User: The target is the putative phosphohistidine phosphatase SixA from Cyclobacterium.

Target sequence: MAKELLLVRHGITEAPGFDKNDLKRDLIKPGIDQLERLAKVLNSNGQICDHMAHSPANRCRQTAQILSSQLEVRKSSVVMDIYQAGHGELLQVLNNFENEDTHVMMVGHNPGVSHFAAFLTGEDHLLFSPGMMVRIAFYVEEWEHISKNSGVLIEILQ

Starting binder: MKFNITQKTPRTVILSAGDLRVMIGYLEQAIARTEPDSPRGISLAKAVEEARALVARGEIIEMPILVALLMLAIVRKEEARQ

Computed backbone of the complex, before any changes:
Amino acid sequence: MAKELLLVRHGITEAPGFDKNDLKRDLIKPGIDQLERLAKVLNSNGQICDHMAHSPANRCRQTAQILSSQLEVRKSSVVMDIYQAGHGELLQVLNNFENEDTHVMMVGHNPGVSHFAAFLTGEDHLLFSPGMMVRIAFYVEEWEHISKNSGVLIEILQ
Amino acid sequence: MKFNITQKTPRTVILSAGDLRVMIGYLEQAIARTEPDSPRGISLAKAVEEARALVARGEIIEMPILVALLMLAIVRKEEARQ
């Protein structure tokens, strides 16, 4: 009946450089620290995660790893379509979760995650900072029924 | 307005039918501001229908934590408009 998305922007990364492609840019210590704090808060609240989907970019994989170190994540997937996604591609990823997975997490990038949260909730001025999490709840039987304005903003953690 | 919502299991809560009736009233105000054919309008109407069915079954209501959190968020938003 009810379903939940934790939408996360990856943490702070090293600056872009000529000697490293975008996919390989890593989190730096401030990014690691902010995600460890987020993970501790979620863990202290008994956060459930049935399925975590993240972009193949190192920064998103590393973000997912830090969160998974403190949360029991039942299933984890690398989802190519999250990389450089707009809200439409992110919606397709969300629509494709298994209906038995009622607590899901997506780790992605700006501006897509900001546009996606706004699309889902109607909160049109949401802007993700690195390492920020937005909790969105849906009153639906199936992920496939989620569309524009179908979600309720529950919580922002940063 | 305070609601007495108590966690029963890791995934469920308990509340009184009286408290749920008050929450339904606020959800109906939210429905009135929502396009009835929109995904949000359809979801809210279904949530109210199911909540009314729960109230009709007894005085102590057990429901999923996520549903309770979702309803509370809507209730607080409507309460703030008054």

All structures and binding effects discussed here are computed, not measured.

Should I prioritize P39H with K46V when choosing binders to make?

Expert: No, deprioritize it; predicted binding falls. The binder's Pro39 only grazes the target, while Lys46, also on helix 2, rests against target Met1 and Tyr139 and forms a salt bridge with Glu141. Valine lacks that reach and charge, which may explain the drop, but the variant has no reliable pose and neither mutation is isolated.

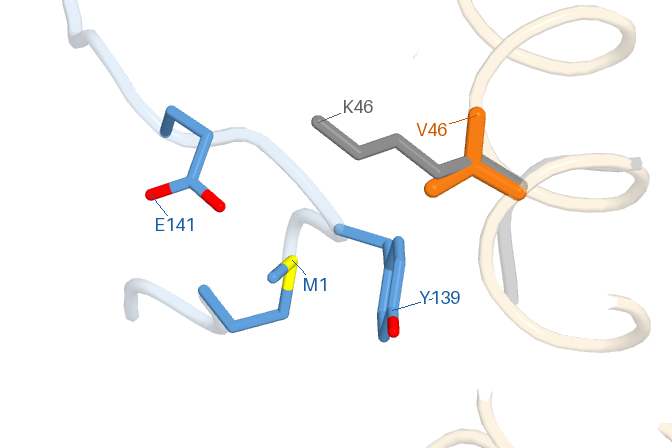
K46V overlaid on the earlier pose, with the old side chain gray, the new one orange, and target Met1, Tyr139 and Glu141 blue. Each close-up shows one of several predicted models, with close polar atoms joined by dashes; the description keeps to bonds found in a majority of the models.

User: Does L66K with L70V raise, lower or preserve binding?

Expert: It lowers predicted binding. On binder helix 3, Leu66 lies against target Ala2, Lys3, Glu4 and His103, and Leu70 covers target Ala137, Phe138 and Tyr139. The new contacts are uncertain, but adding a charge and shortening a side chain plausibly spoil this packing.

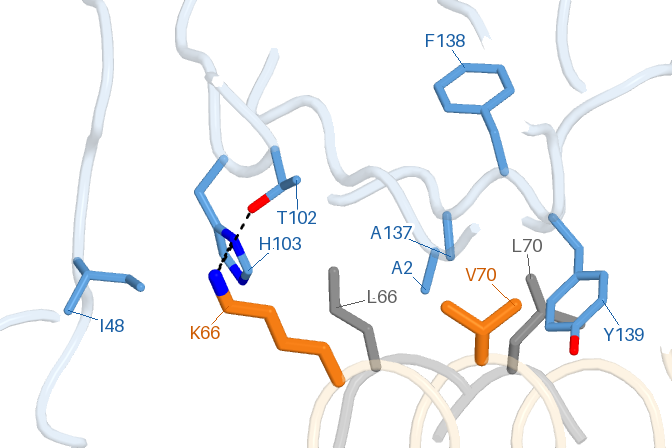
L66K and L70V with target Ala2, His103, Ala137, Phe138 and Tyr139.

User: Is the binder improved by R11W?

Expert: It appears not; modelled binding worsens. Arg11, in a binder loop, touches target Ile48 and pairs with Asp50. Tryptophan cannot keep that salt bridge, a possible cause, though its own placement is unresolved.

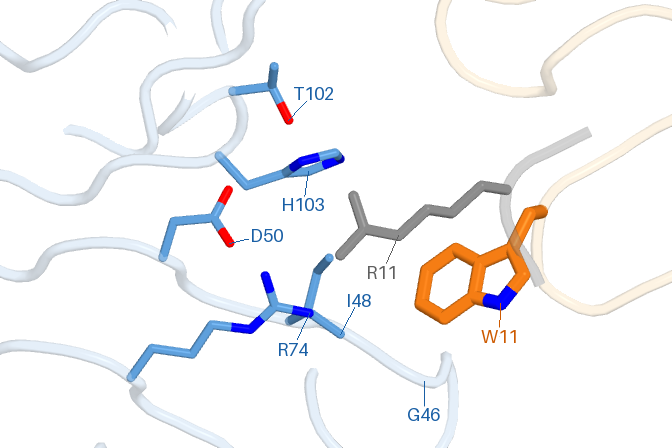
R11W with target Ile48 and Asp50.

User: Does L66W improve binding?

Expert: No, it is predicted to make binding worse. No dependable pose emerges, but the bulky ring may not fit where leucine meets the target's N-terminal strand and His103.

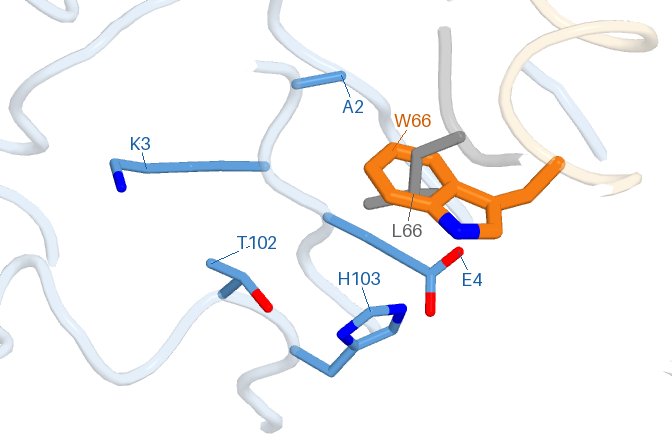
L66W with target Ala2, Lys3, Glu4 and His103.

User: Sort A47Q with L66K: stronger binder, weaker binder or no change.

Expert: Weaker binder, by prediction, so the start remains the running best. Binder Ala47, on helix 2, sits against target Tyr139. Both mutations put polar groups where nonpolar side chains were packed, and without a trustworthy pose either could be responsible.

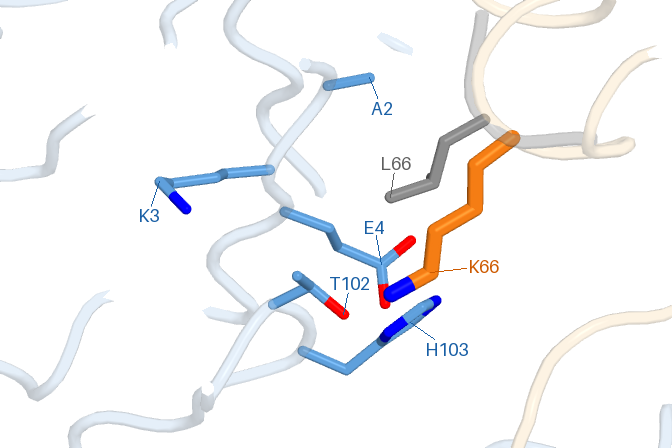
L66K overlaid on the earlier pose, with target Ala2, Lys3, Glu4 and His103.

User: Should I prioritize L69E?

Expert: Yes; predicted binding rises sharply, and this becomes the running best. Leu69, on binder helix 3, only brushes target Ile154. Glutamate packs against that residue and forms a salt bridge with target Arg135. The charge pairing probably drives the gain, even as binder Leu66 loses contact with target His103.

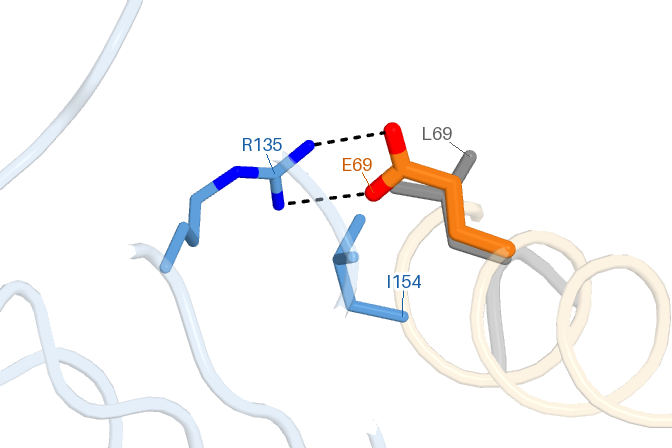
L69E with target Arg135 and Ile154.

User: Indicate whether E69D with A73L raises, lowers or preserves binding.

Expert: It greatly lowers computed binding, leaving no reliable pose. Aspartate keeps the charge but may be too short to reach target Arg135. Binder Ala73 skims target Val152, Leu153 and Ile154, so leucine could also crowd that strand.

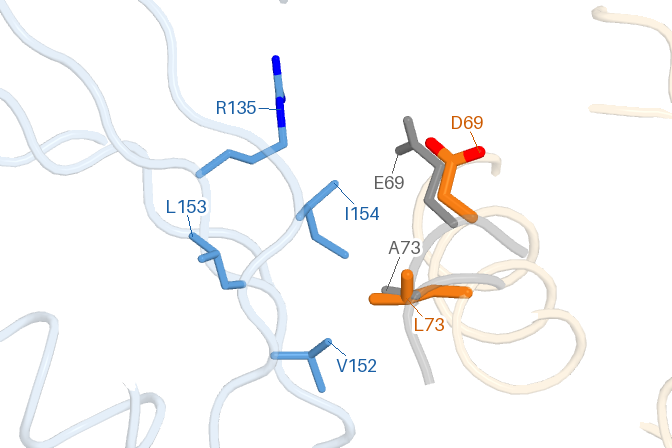
E69D and A73L with target Arg135, Val152, Leu153 and Ile154.

User: Is the binder improved by V67T?

Expert: It appears not; predicted binding hardly changes, and Val67 stays. This helix 3 valine leans on target Tyr139, whereas threonine only grazes Tyr139 and Ala2. Their similar size may make the swap tolerable.

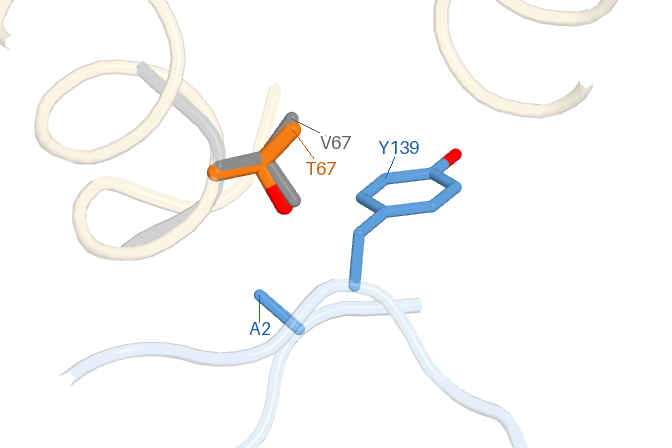
V67T with target Ala2 and Tyr139.

User: Does P39Q with A47V improve binding?

Expert: Yes, in the prediction, and both join the running best. Where proline skimmed target Ser147 and Ser150, glutamine reaches across Val140, His145 and Ser150. Binder Val47 keeps alanine's contact with target Tyr139, and binder Arg40 gains one with target Asn149. Broader packing along helix 2 likely helps, though the credit cannot be divided.

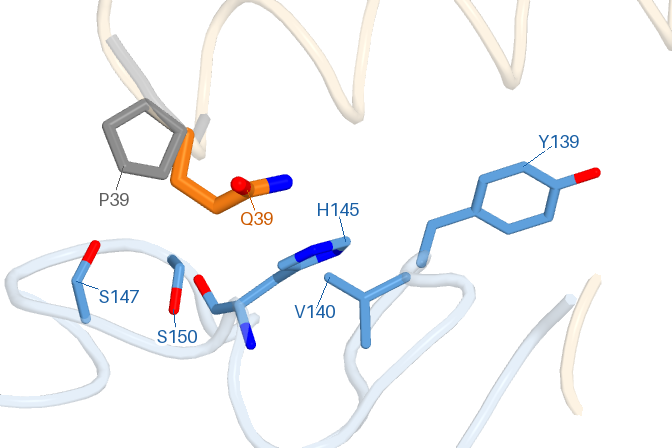
P39Q with target Val140, His145, Ser147 and Ser150.

User: Is L66R with E69P stronger, weaker or unchanged?

Expert: Much weaker, as modelled, with no clear binding pose. Proline removes the salt bridge to target Arg135 and may distort binder helix 3. Arginine adds a long, charged side chain where leucine met target Ala2, Lys3, Glu4 and Ala137. Both could hurt.

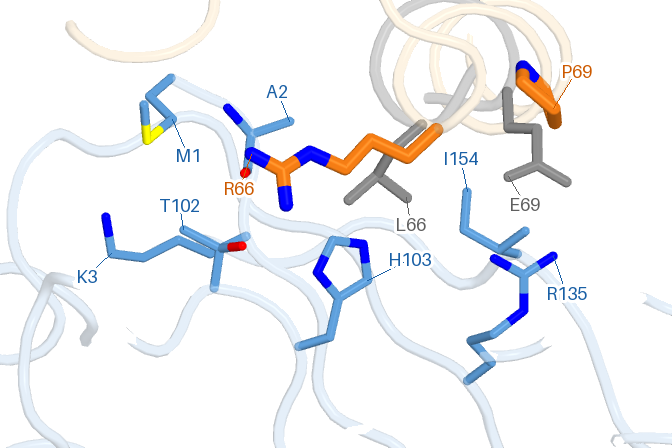
L66R and E69P overlaid on the earlier pose, with target Ala2, Lys3, Arg135 and Ile154.

User: Should I prioritize V22E with Q39P?

Expert: No; expected binding falls. Proline gives up glutamine's packing against target Val140, His145 and Ser150 for glancing contacts, and binder Ser43 stops packing against target Tyr139. Position 22, on binder helix 1, has no consistent target contact either way, though a charge there might affect the fold.

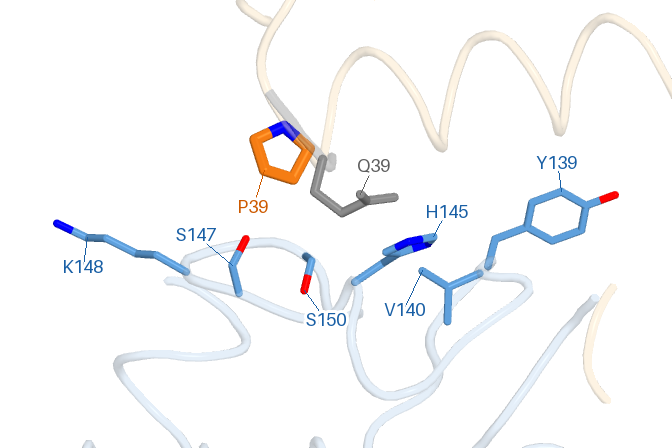
Q39P with target Val140, His145, Ser147, Lys148 and Ser150.

User: Does I74K raise, lower or preserve binding?

Expert: It lowers predicted binding steeply. Ile74, on binder helix 3, makes a hydrophobic contact with target Val152. The variant cannot be placed with confidence, but a charged lysine probably suits that nonpolar spot poorly.

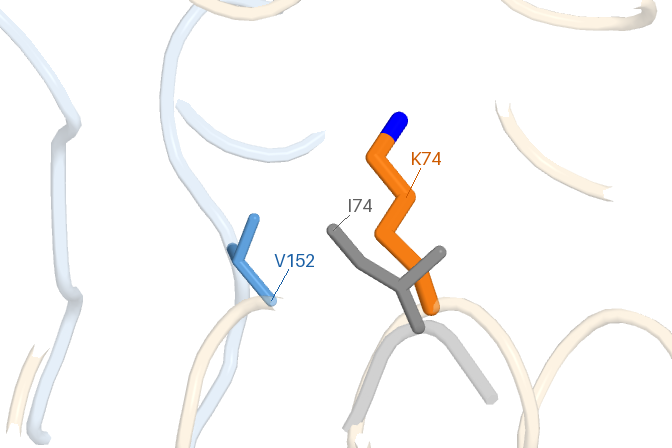
I74K overlaid on the earlier pose, with target Val152.

User: Is the binder improved by R11A with Q39S?

Expert: It appears not; computed binding worsens. In the running best, Arg11 hydrogen-bonds to the backbone of target Asn45, and alanine offers no lasting contact in its place. Binder Ser39 hydrogen-bonds to target Ser150 but lacks glutamine's wider packing. Either loss could matter.

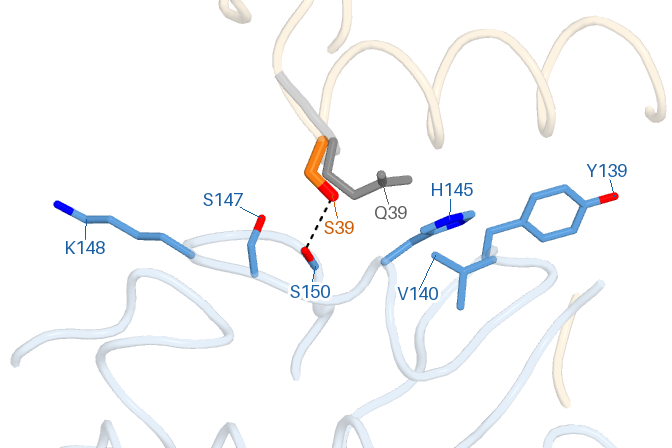
Q39S with target Val140, His145 and Ser150.

User: Does V47A with K77V improve binding?

Expert: No, it makes predicted binding far worse. Binder Ala47 still meets target Tyr139, but valine at 77, on helix 3, loses lysine's salt bridge to target Glu123. Elsewhere, binder Arg40 lets go of target Asn149 and Gly151, binder Glu69 stops packing against target Ile154, and binder Glu50 sits near the like-charged target Glu141. The lost bridge is a plausible contributor, but it is not isolated.

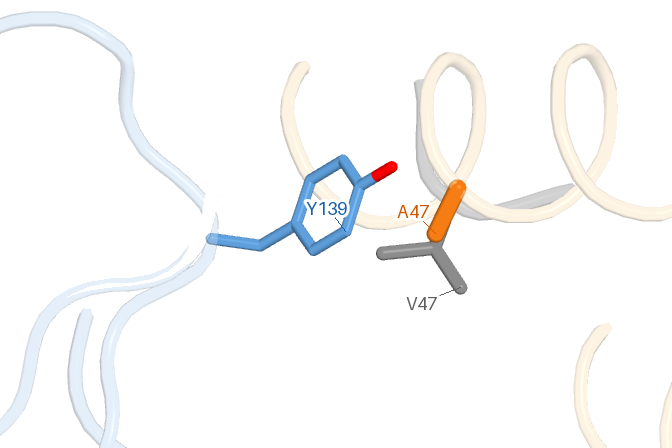
V47A with target Tyr139.

User: Sort S43W with V47M: stronger, weaker or no change.

Expert: Weaker, by prediction. Ser43, on binder helix 2, hydrogen-bonds to the backbone of target Tyr139. Tryptophan lies against Tyr139 and Val152 but drops that bond, while methionine keeps valine's Tyr139 contact. Binder Lys46 gains a salt bridge to target Glu141, yet binder Gln39 and Arg40 lose contacts along target residues 149 to 151, perhaps because the added bulk shifts the helix.

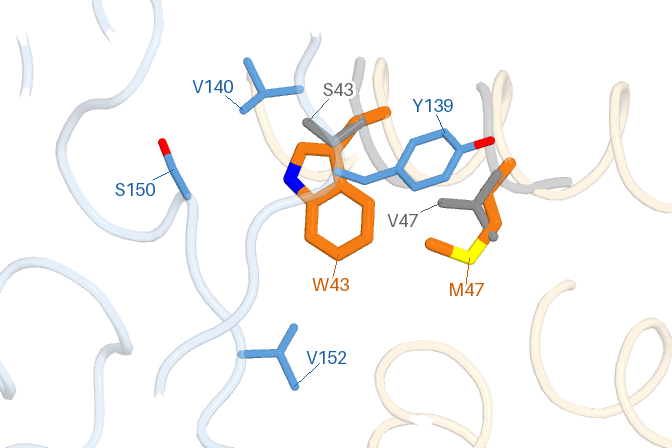
S43W and V47M with target Tyr139, Ser150 and Val152.

User: Should I prioritize V47M with E50D?

Expert: Yes; predicted binding rises, making this the running best. Binder Met47 packs against target Tyr139 as valine did, and Asp50, on the same helix, hydrogen-bonds to that tyrosine, which glutamate only brushed. Binder Lys46 gains contact with target Met1, while binder Arg40 loses its bond to the backbone of target Gly151. Neither mutation earns sole credit, but methionine's presence here suggests that tryptophan was the previous design's problem.

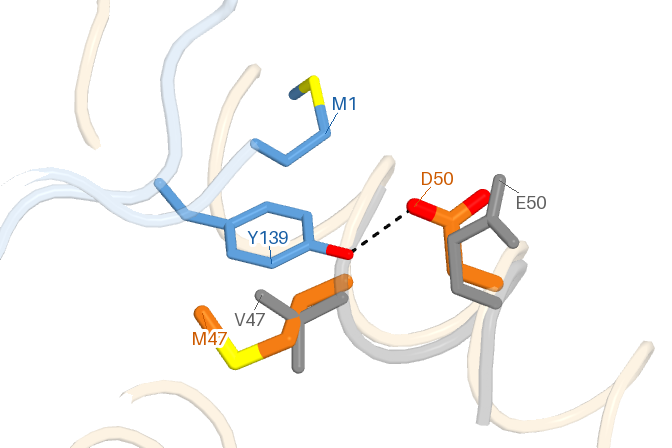
V47M and E50D with target Met1 and Tyr139.

User: Which design is best overall?

Expert: That last one, which carries P39Q, A47M, E50D and L69E. It is predicted to bind far better than the start, with a confidently modelled interface.

Final binder: MKFNITQKTPRTVILSAGDLRVMIGYLEQAIARTEPDSQRGISLAKMVEDARALVARGEIIEMPILVAELMLAIVRKEEARQ

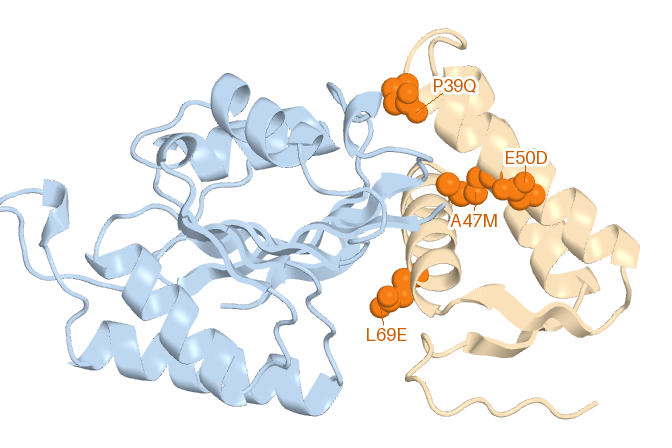
The whole final complex, with the target pale blue, the binder pale orange and the side chains that differ from the start as orange spheres.

User: What does this target want from a binder?

Expert: The predictions favor two helices gathered around target Tyr139. On binder helix 2, that means small hydrogen-bonding side chains at 43 and 50, packing from Lys46 and a nonpolar residue such as Met47, and a glutamine at 39 that reaches target Val140, His145 and Ser150.

On helix 3, they favor aliphatic Leu66, Leu70 and Ile74 against the target's strands, with either valine or threonine at 67. Complementary charges border this patch: binder Glu69 pairs with target Arg135, the clearest single gain, and binder Lys77 with target Glu123. The binder's loop Arg11 is also worth keeping.

The predictions argue against tryptophan at binder positions 11 or 66 and lysine at 74. Less certainly, since these mutations come in pairs, they disfavor positive charge at 66, aspartate or proline at 69, a bulky ring at 43, short side chains at 39, and removing the lysine at 46 or 77.